User: The target is a transposase from Hyphomicrobiales, possibly a single domain, and the binder is a nanobody.

Target: MGTLRRDNPPSSDAAILLKDAARIAGRSVTWIRDHRQFGPLVPTEINGRQAITAESLYALLREKRKRPSIYLAVDNTK

Starting design: EVQLVESGGGLVQAGESLRLSCAASGSLADATLIGWYRQPPGKQREGVAAITSAGITRYAESVKGRFAISKANAKNTVYLQMNSLRPEDTAVYYCKVYDFNGEYWGQGTQVTVSS

A model of the two together, with the target as the first chain:
């Protein structure tokens, strides 16, 4: 039984508590909560506690990586 | 940093409509979520409507079907169309923008709906 064979997307189904999502995103819990309630973060729960899906969090963070934030910082220092 | 200025608030009768505007002084290109919040008298601030960077809109249940959020990208402006207003919609309405660096509030505009 290989866990490497055909990876199901457990990371896309995995749940992340709001506090852990805030740490991963580098934002406040309030930022995460608002993006869960009204934004692109998909609500779920862990044992009755508010959470978001890992897929939605990493999809949002992928948008950050597409932006030239490092490039803009260099431009500001020119 | 984005500076936000709301306008369009005022006193209206129940059943009437208002359109709120939120003009951003900077680019909204990095925004992850743009929304309207309100604070009714003596109550906590609550979310009303939001629009994502992809243009997906979401609403509080109490305003669904009556309010519509929209965005004019060319004008860096977000609107809240408020139809069929009720006395319980009386509040200070705030525009809020989120990006990866933080969250920014406008100063608020008063909406008062008399019966």
């Amino acid at each position: 039984m290989g866990t490497l064979r055909r990876d199901n997307p457990p990371s896309s189904d995995a749940a992340i508590l709001l506090k852990d999502a805030a740490r991963i995103a580098g934002r406040s819990v309030t930022w995460i909560r608002d993006h869960r309630q009204f934004g692109p973060l998909v609500p779920t729960e862990i044992n009755g506690r508010q959470a978001i899906t890992a897929e939605s969090l990493y999809a949002l963070l992928r948008e950050k990586r597409k932006r030239p934030s490092i490039y803009l910082a260099v431009d500001n220092t020119k | 940093e984005v500076q936000l200025v709301e306008s369009g608030g005022g006193l209206v009768q129940a059943g009437e409509s208002l359109r709120l505007s939120c003009a951003a002084s900077g680019s909204l290109a990095d925004a992850t979520l743009i929304g309207w919040y309100r604070q009714p008298p003596g109550k906590q601030r609550e979310g009303v409507a939001a629009i994502t960077s992809a243009g997906i809109t979401r609403y509080a249940e109490s305003v669904k079907g009556r309010f519509a959020i929209s965005k004019a990208n060319a004008k860096n402006t977000v609107y809240l169309q408020m139809n069929s207003l009720r006395p319980e919609d009386t509040a200070v309405y705030y525009c809020k923008v989120y990006d990866f660096n933080g969250e920014y509030w406008g100063q608020g505009t008063q909406v008062t709906v008399s019966s």

How does the nanobody sit?

Reply: All structures and binding changes here are computational predictions, not observations. Numbering is sequential along each chain, with no antibody scheme.

The nanobody covers a largely helical face. In CDR1, Thr32 hydrogen-bonds to target His35, and Leu33 lies against target His35, Phe38 and Gly39. CDR2 also meets that phenylalanine. In CDR3, Lys96 forms a salt bridge with target Asp34, Tyr98 rests on target Trp31, Asp34 and His35, and Phe100 reaches target Leu60 and Lys64.

User: Which binds more tightly, the L33F/N101T variant or the starting design?

Reply: The starting design is predicted to, and becomes the incumbent. The variant has no reliable pose. Phenylalanine may crowd Leu33's place beside target His35 and Phe38, while CDR3's Asn101 only grazed target Arg27, but the mutations cannot be judged separately.

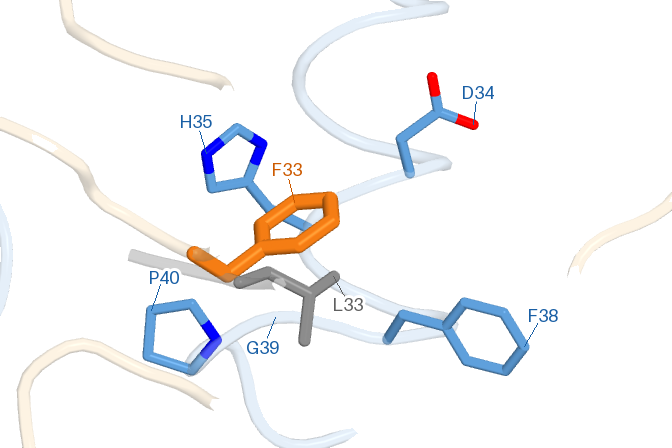
L33F near target Asp34, His35 and Phe38, with the old side chain gray, the new one orange and target residues blue. These views use one predicted model apiece and draw its polar contacts as dashes; a bond that most other predictions lack is treated as absent in the text.

User: Tell me plainly whether Y98N helps or harms binding.

Reply: It helps greatly in the prediction, giving a new incumbent. Asparagine keeps the hydrogen bond to target Asp34 and the contact with Trp31 and His35. Binder Leu33 and framework Tyr37 now also reach that aspartate, suggesting that a smaller polar side chain lets the surfaces close together.

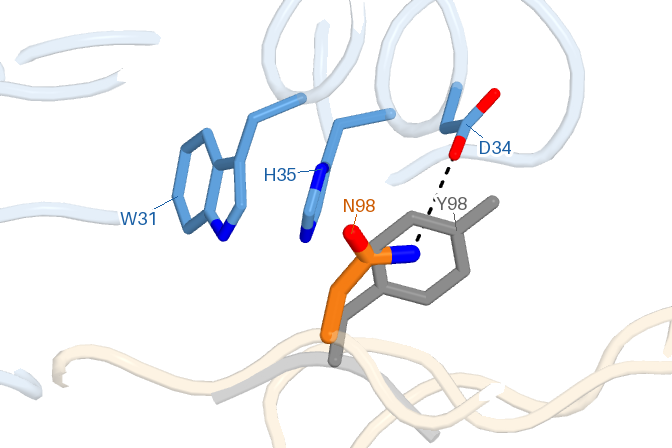
Y98N with target Trp31, Asp34 and His35.

User: Should D99M/F100Y be avoided?

Reply: No, it boosts predicted binding and is carried forward. Position 99 hydrogen-bonds to target Trp31 through its backbone either way. Tyr100 keeps phenylalanine's contact with target Glu63 and Lys64, adds Leu60 and Arg67, and hydrogen-bonds to that arginine. Binder Asn101 also gains a hydrogen bond to target Lys64. This variant alone cannot divide the credit.

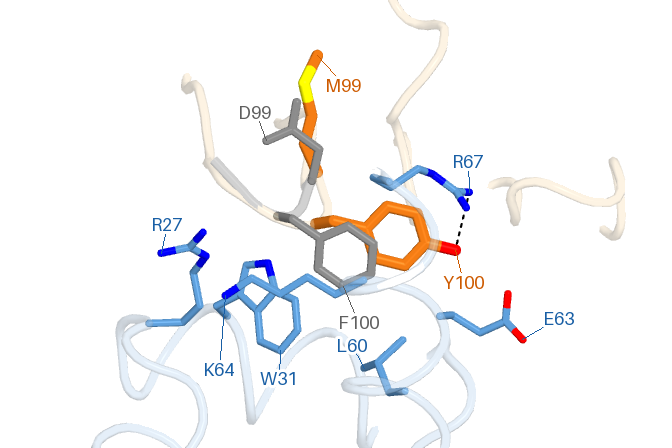
D99M/F100Y with target Trp31, Leu60, Glu63, Lys64 and Arg67.

User: Does G102K make the binder stickier?

Reply: No, it is predicted to be far less sticky. Gly102 in CDR3 only brushes target Arg27 and Trp31, yet lysine leaves no dependable pose. The loop may need glycine's flexibility or small size.

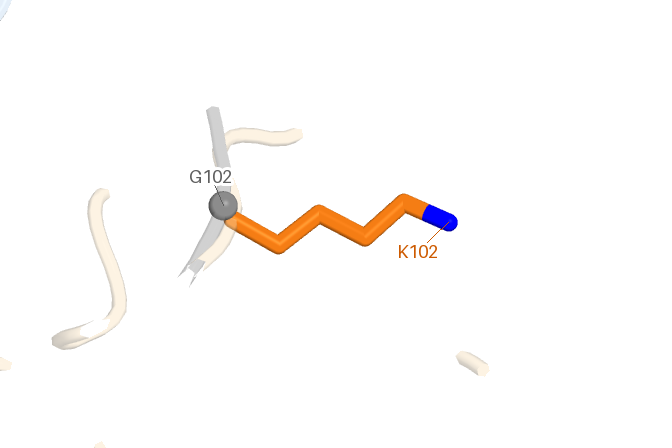
G102K, with no target residue close enough to draw.

User: Is N98R beneficial, detrimental or neutral?

Reply: Strongly detrimental, as computed. Arginine could in principle pair with target Asp34, but no convincing pose emerges. Like the original tyrosine, it is probably too large for the space asparagine fills beside target Trp31 and His35.

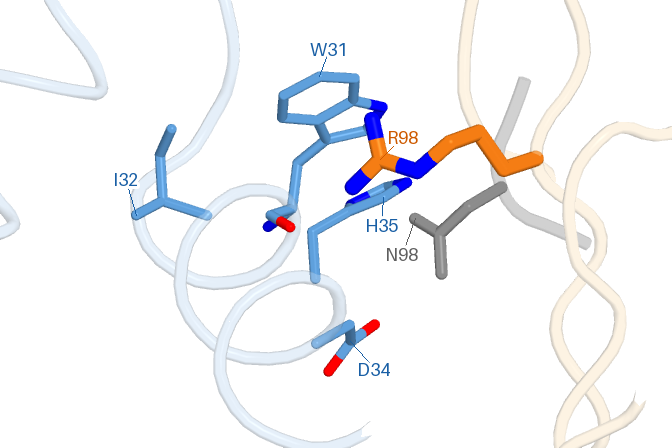
N98R laid onto the earlier pose, with target Trp31, Asp34 and His35.

User: Which binds more tightly, Y100F or the incumbent?

Reply: The incumbent, by a wide predicted margin. Phenylalanine gains a backbone hydrogen bond to target Arg27, but loses contact with Leu60 and Glu63 and the hydrogen bond to Arg67. Since Met99 stays in place, this shows that the tyrosine matters in its own right.

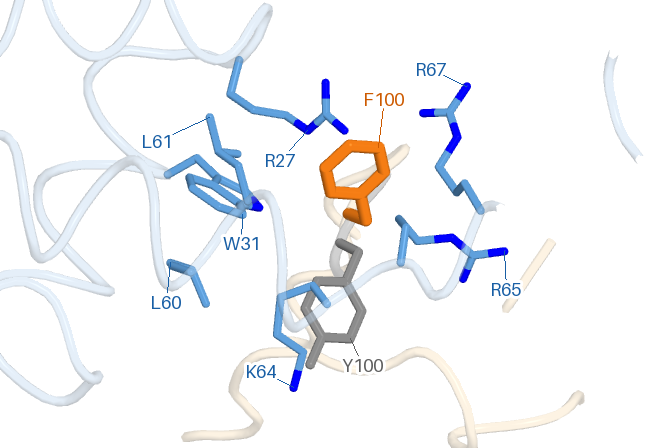
Y100F with target Arg27, Leu60, Lys64 and Arg67.

User: Does G102Q help or harm?

Reply: It harms predicted binding badly. Glycine's light touch on target Arg27 and Trp31 again gives way to an uncertain pose. Glutamine is neutral, so lysine's charge is unlikely to be the whole problem; bulk or backbone shape fits both results.

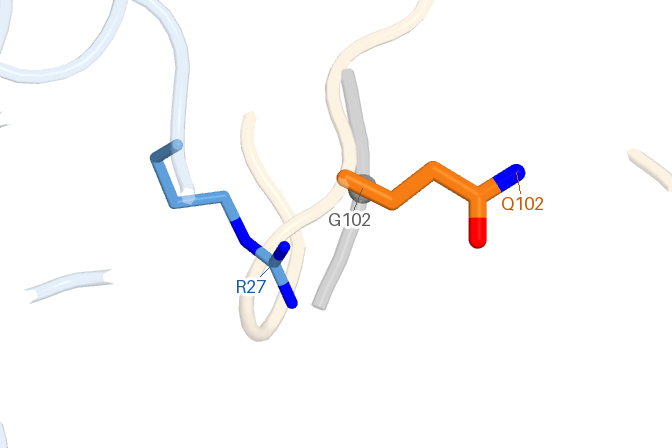
G102Q laid onto the earlier pose, with target Arg27.

User: Should K96H be avoided?

Reply: Yes, predicted binding drops sharply, and the pose cannot be trusted. Histidine is shorter than lysine and mostly uncharged, so it probably cannot sustain the salt bridge to target Asp34.

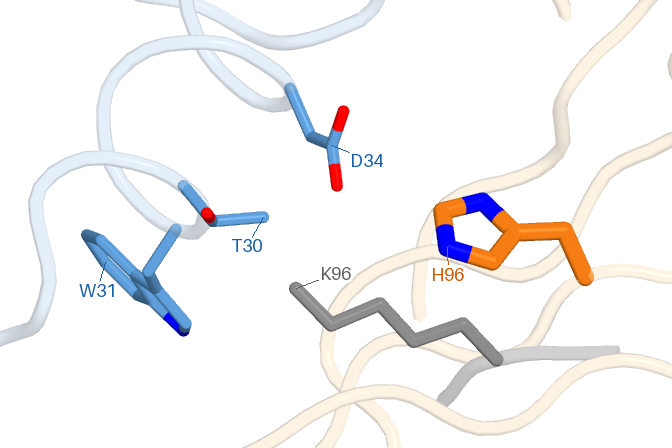
K96H with target Thr30, Trp31 and Asp34.

User: Is the binder stickier with L33Y?

Reply: No, much less sticky in the model. Tyrosine touches the same target residues as leucine, Asp34, His35, Phe38 and Gly39, but the nanobody shifts. Despite new contacts elsewhere, binder Tyr37 loses target Asp34, and binder Asp30 loses its salt bridge to target Arg67. A ring seems too bulky here, which would also fit the variant containing L33F.

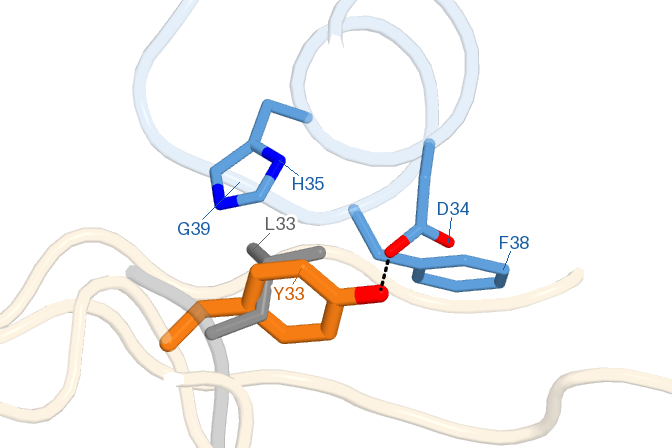
L33Y with target Asp34, His35, Phe38 and Gly39, the old binder laid onto the new pose.

User: Choose a label for T32D: beneficial, detrimental or neutral.

Reply: Detrimental, with a large predicted loss. Aspartate keeps threonine's hydrogen bond to target His35 and adds a salt bridge to Lys64. However, the pose moves, separating binder Asp30 from target Arg67, binder Met99 from target Trp31, and binder Tyr100 from target Glu63. The new charge pair apparently costs more than it brings.

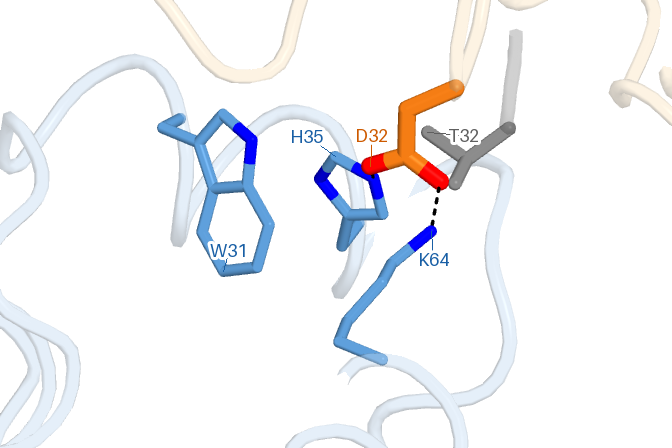
T32D with target Trp31, His35 and Lys64.

User: How does Y59M compare with the incumbent?

Reply: Y59M is predicted to bind more tightly and takes its place. Either side chain at this CDR2 position only skims target Phe38, so direct contact does not explain the gain. The backbone of framework Gly47 acquires a hydrogen bond to target Gln37, hinting at an indirect effect.

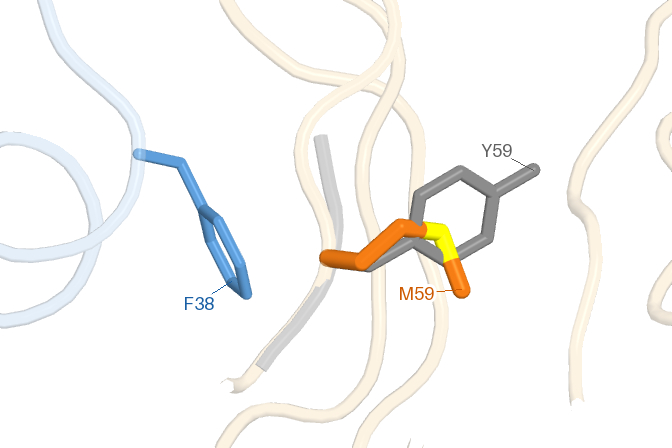
Y59M with target Phe38.

User: With Met59 in place, does Y100F help or harm?

Reply: The predicted harm is again large. Phenylalanine keeps target Leu60, Glu63 and Lys64 but loses Arg67, and binder Asp30 and Asn101 lose packing too. Tyr100 has no hydrogen bond to Arg67 in this incumbent, so that bond cannot be the full explanation. Tyrosine may simply span the patch better.

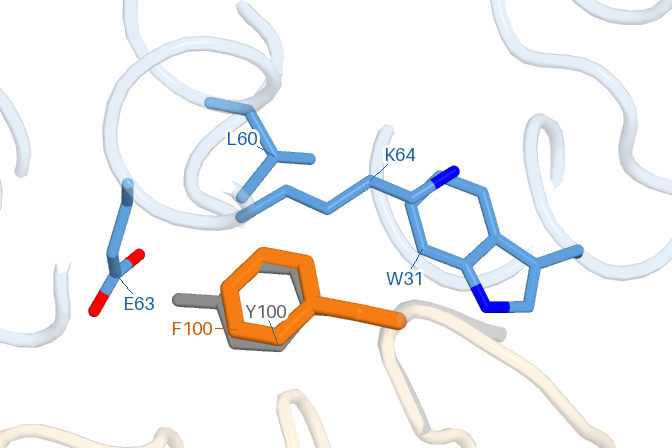
Y100F with target Trp31, Leu60, Glu63 and Lys64, the old binder laid onto the new pose.

User: Is K96R/N101G one to avoid?

Reply: Yes, computed binding falls steeply. Arginine preserves the salt bridge to target Asp34, while glycine gives up Asn101's hydrogen bond and packing with target Lys64. Binder Gly47 also loses target Gln37. Removing the asparagine is a plausible cause, but neither mutation is isolated.

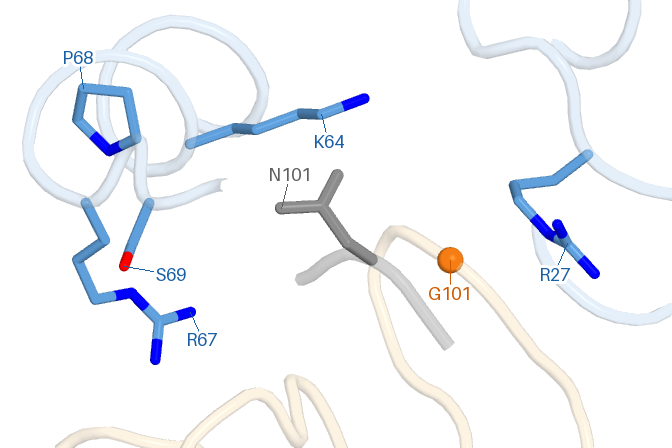
N101G with target Arg27, Lys64 and Arg67.

User: Does Y100W make it stickier?

Reply: No, the prediction is less sticky. Tryptophan holds target Leu60 and Lys64 and gains a backbone hydrogen bond to Arg27, but misses Glu63 and Arg67. Binder Asn101 also lets go of target Lys64. Like phenylalanine, it covers only part of tyrosine's patch.

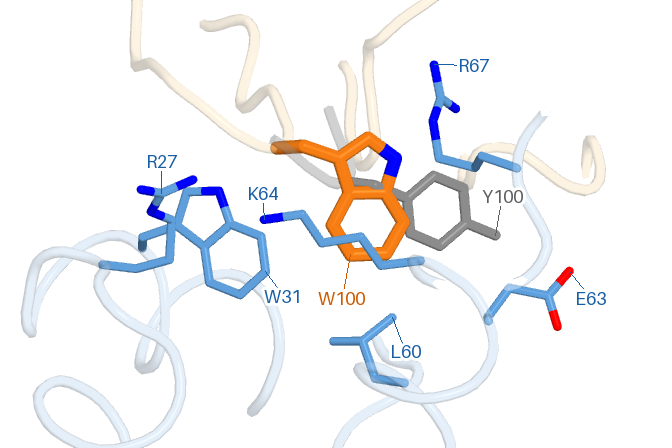
Y100W with target Arg27, Leu60, Glu63, Lys64 and Arg67.

User: Which label fits E103D?

Reply: Detrimental, and heavily so in the prediction. In the incumbent, CDR3's Glu103 forms a salt bridge with target Arg27, hydrogen-bonds to Ser28 and lies against Trp31. Aspartate loses all of this and sits near the like charge of target Asp34. It is probably too short to reach those partners.

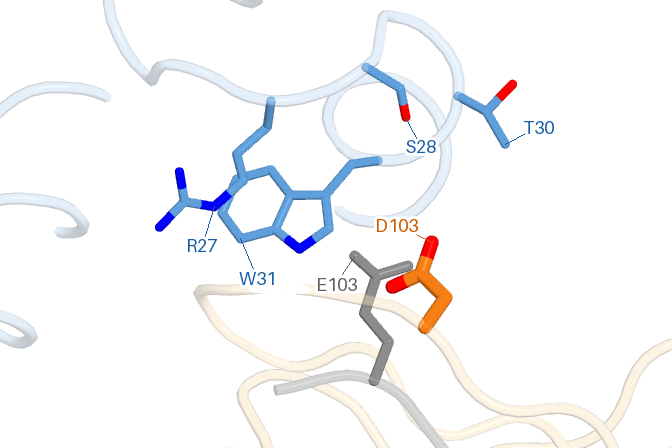
E103D with target Arg27, Ser28 and Trp31.

User: Which binds more tightly, T52H or the incumbent?

Reply: The incumbent is predicted to. Thr52 in CDR2 hardly meets target Phe38, and histidine adds only glancing contact with Gly39 and Pro40. These contacts do not explain the drop.

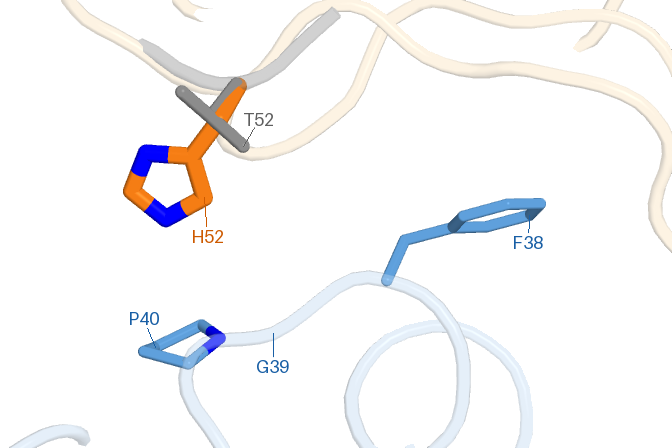
T52H with target Phe38, Gly39 and Pro40.

User: Which design is best overall?

Reply: The one carrying Y59M/Y98N/D99M/F100Y, which has a confidently modelled interface and is predicted to bind far better than the start.

Final design: EVQLVESGGGLVQAGESLRLSCAASGSLADATLIGWYRQPPGKQREGVAAITSAGITRMAESVKGRFAISKANAKNTVYLQMNSLRPEDTAVYYCKVNMYNGEYWGQGTQVTVSS

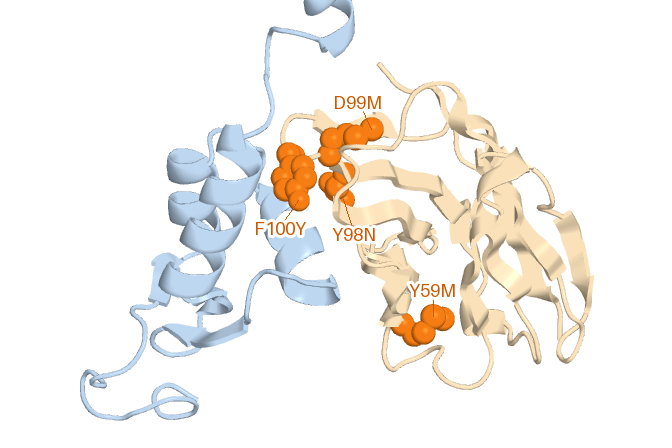
The final complex, target pale blue and binder pale orange, with side chains that differ from the start as orange spheres.

User: What does this target want from a binder?

Reply: The predictions favor a close fit around target Trp31, Asp34, His35 and Phe38. On the binder, that means a small polar Asn98, a positive Lys96 and framework Tyr37 facing the aspartate, with compact Thr32 and aliphatic Leu33 alongside.

They also favor Tyr100 across target Leu60, Glu63, Lys64 and Arg67, flanked by binder Asn101 at the lysine and binder Asp30 at the arginine. Target Arg27 and Ser28 suit the long, acidic Glu103. Met59 seems to help indirectly, while Met99's own contribution is unresolved.

On the binder, the predictions argue against bulk at 98, rings at 33, aspartate at 32 or 103, histidine at 52 or 96, other aromatics at 100, and long side chains in place of Gly102.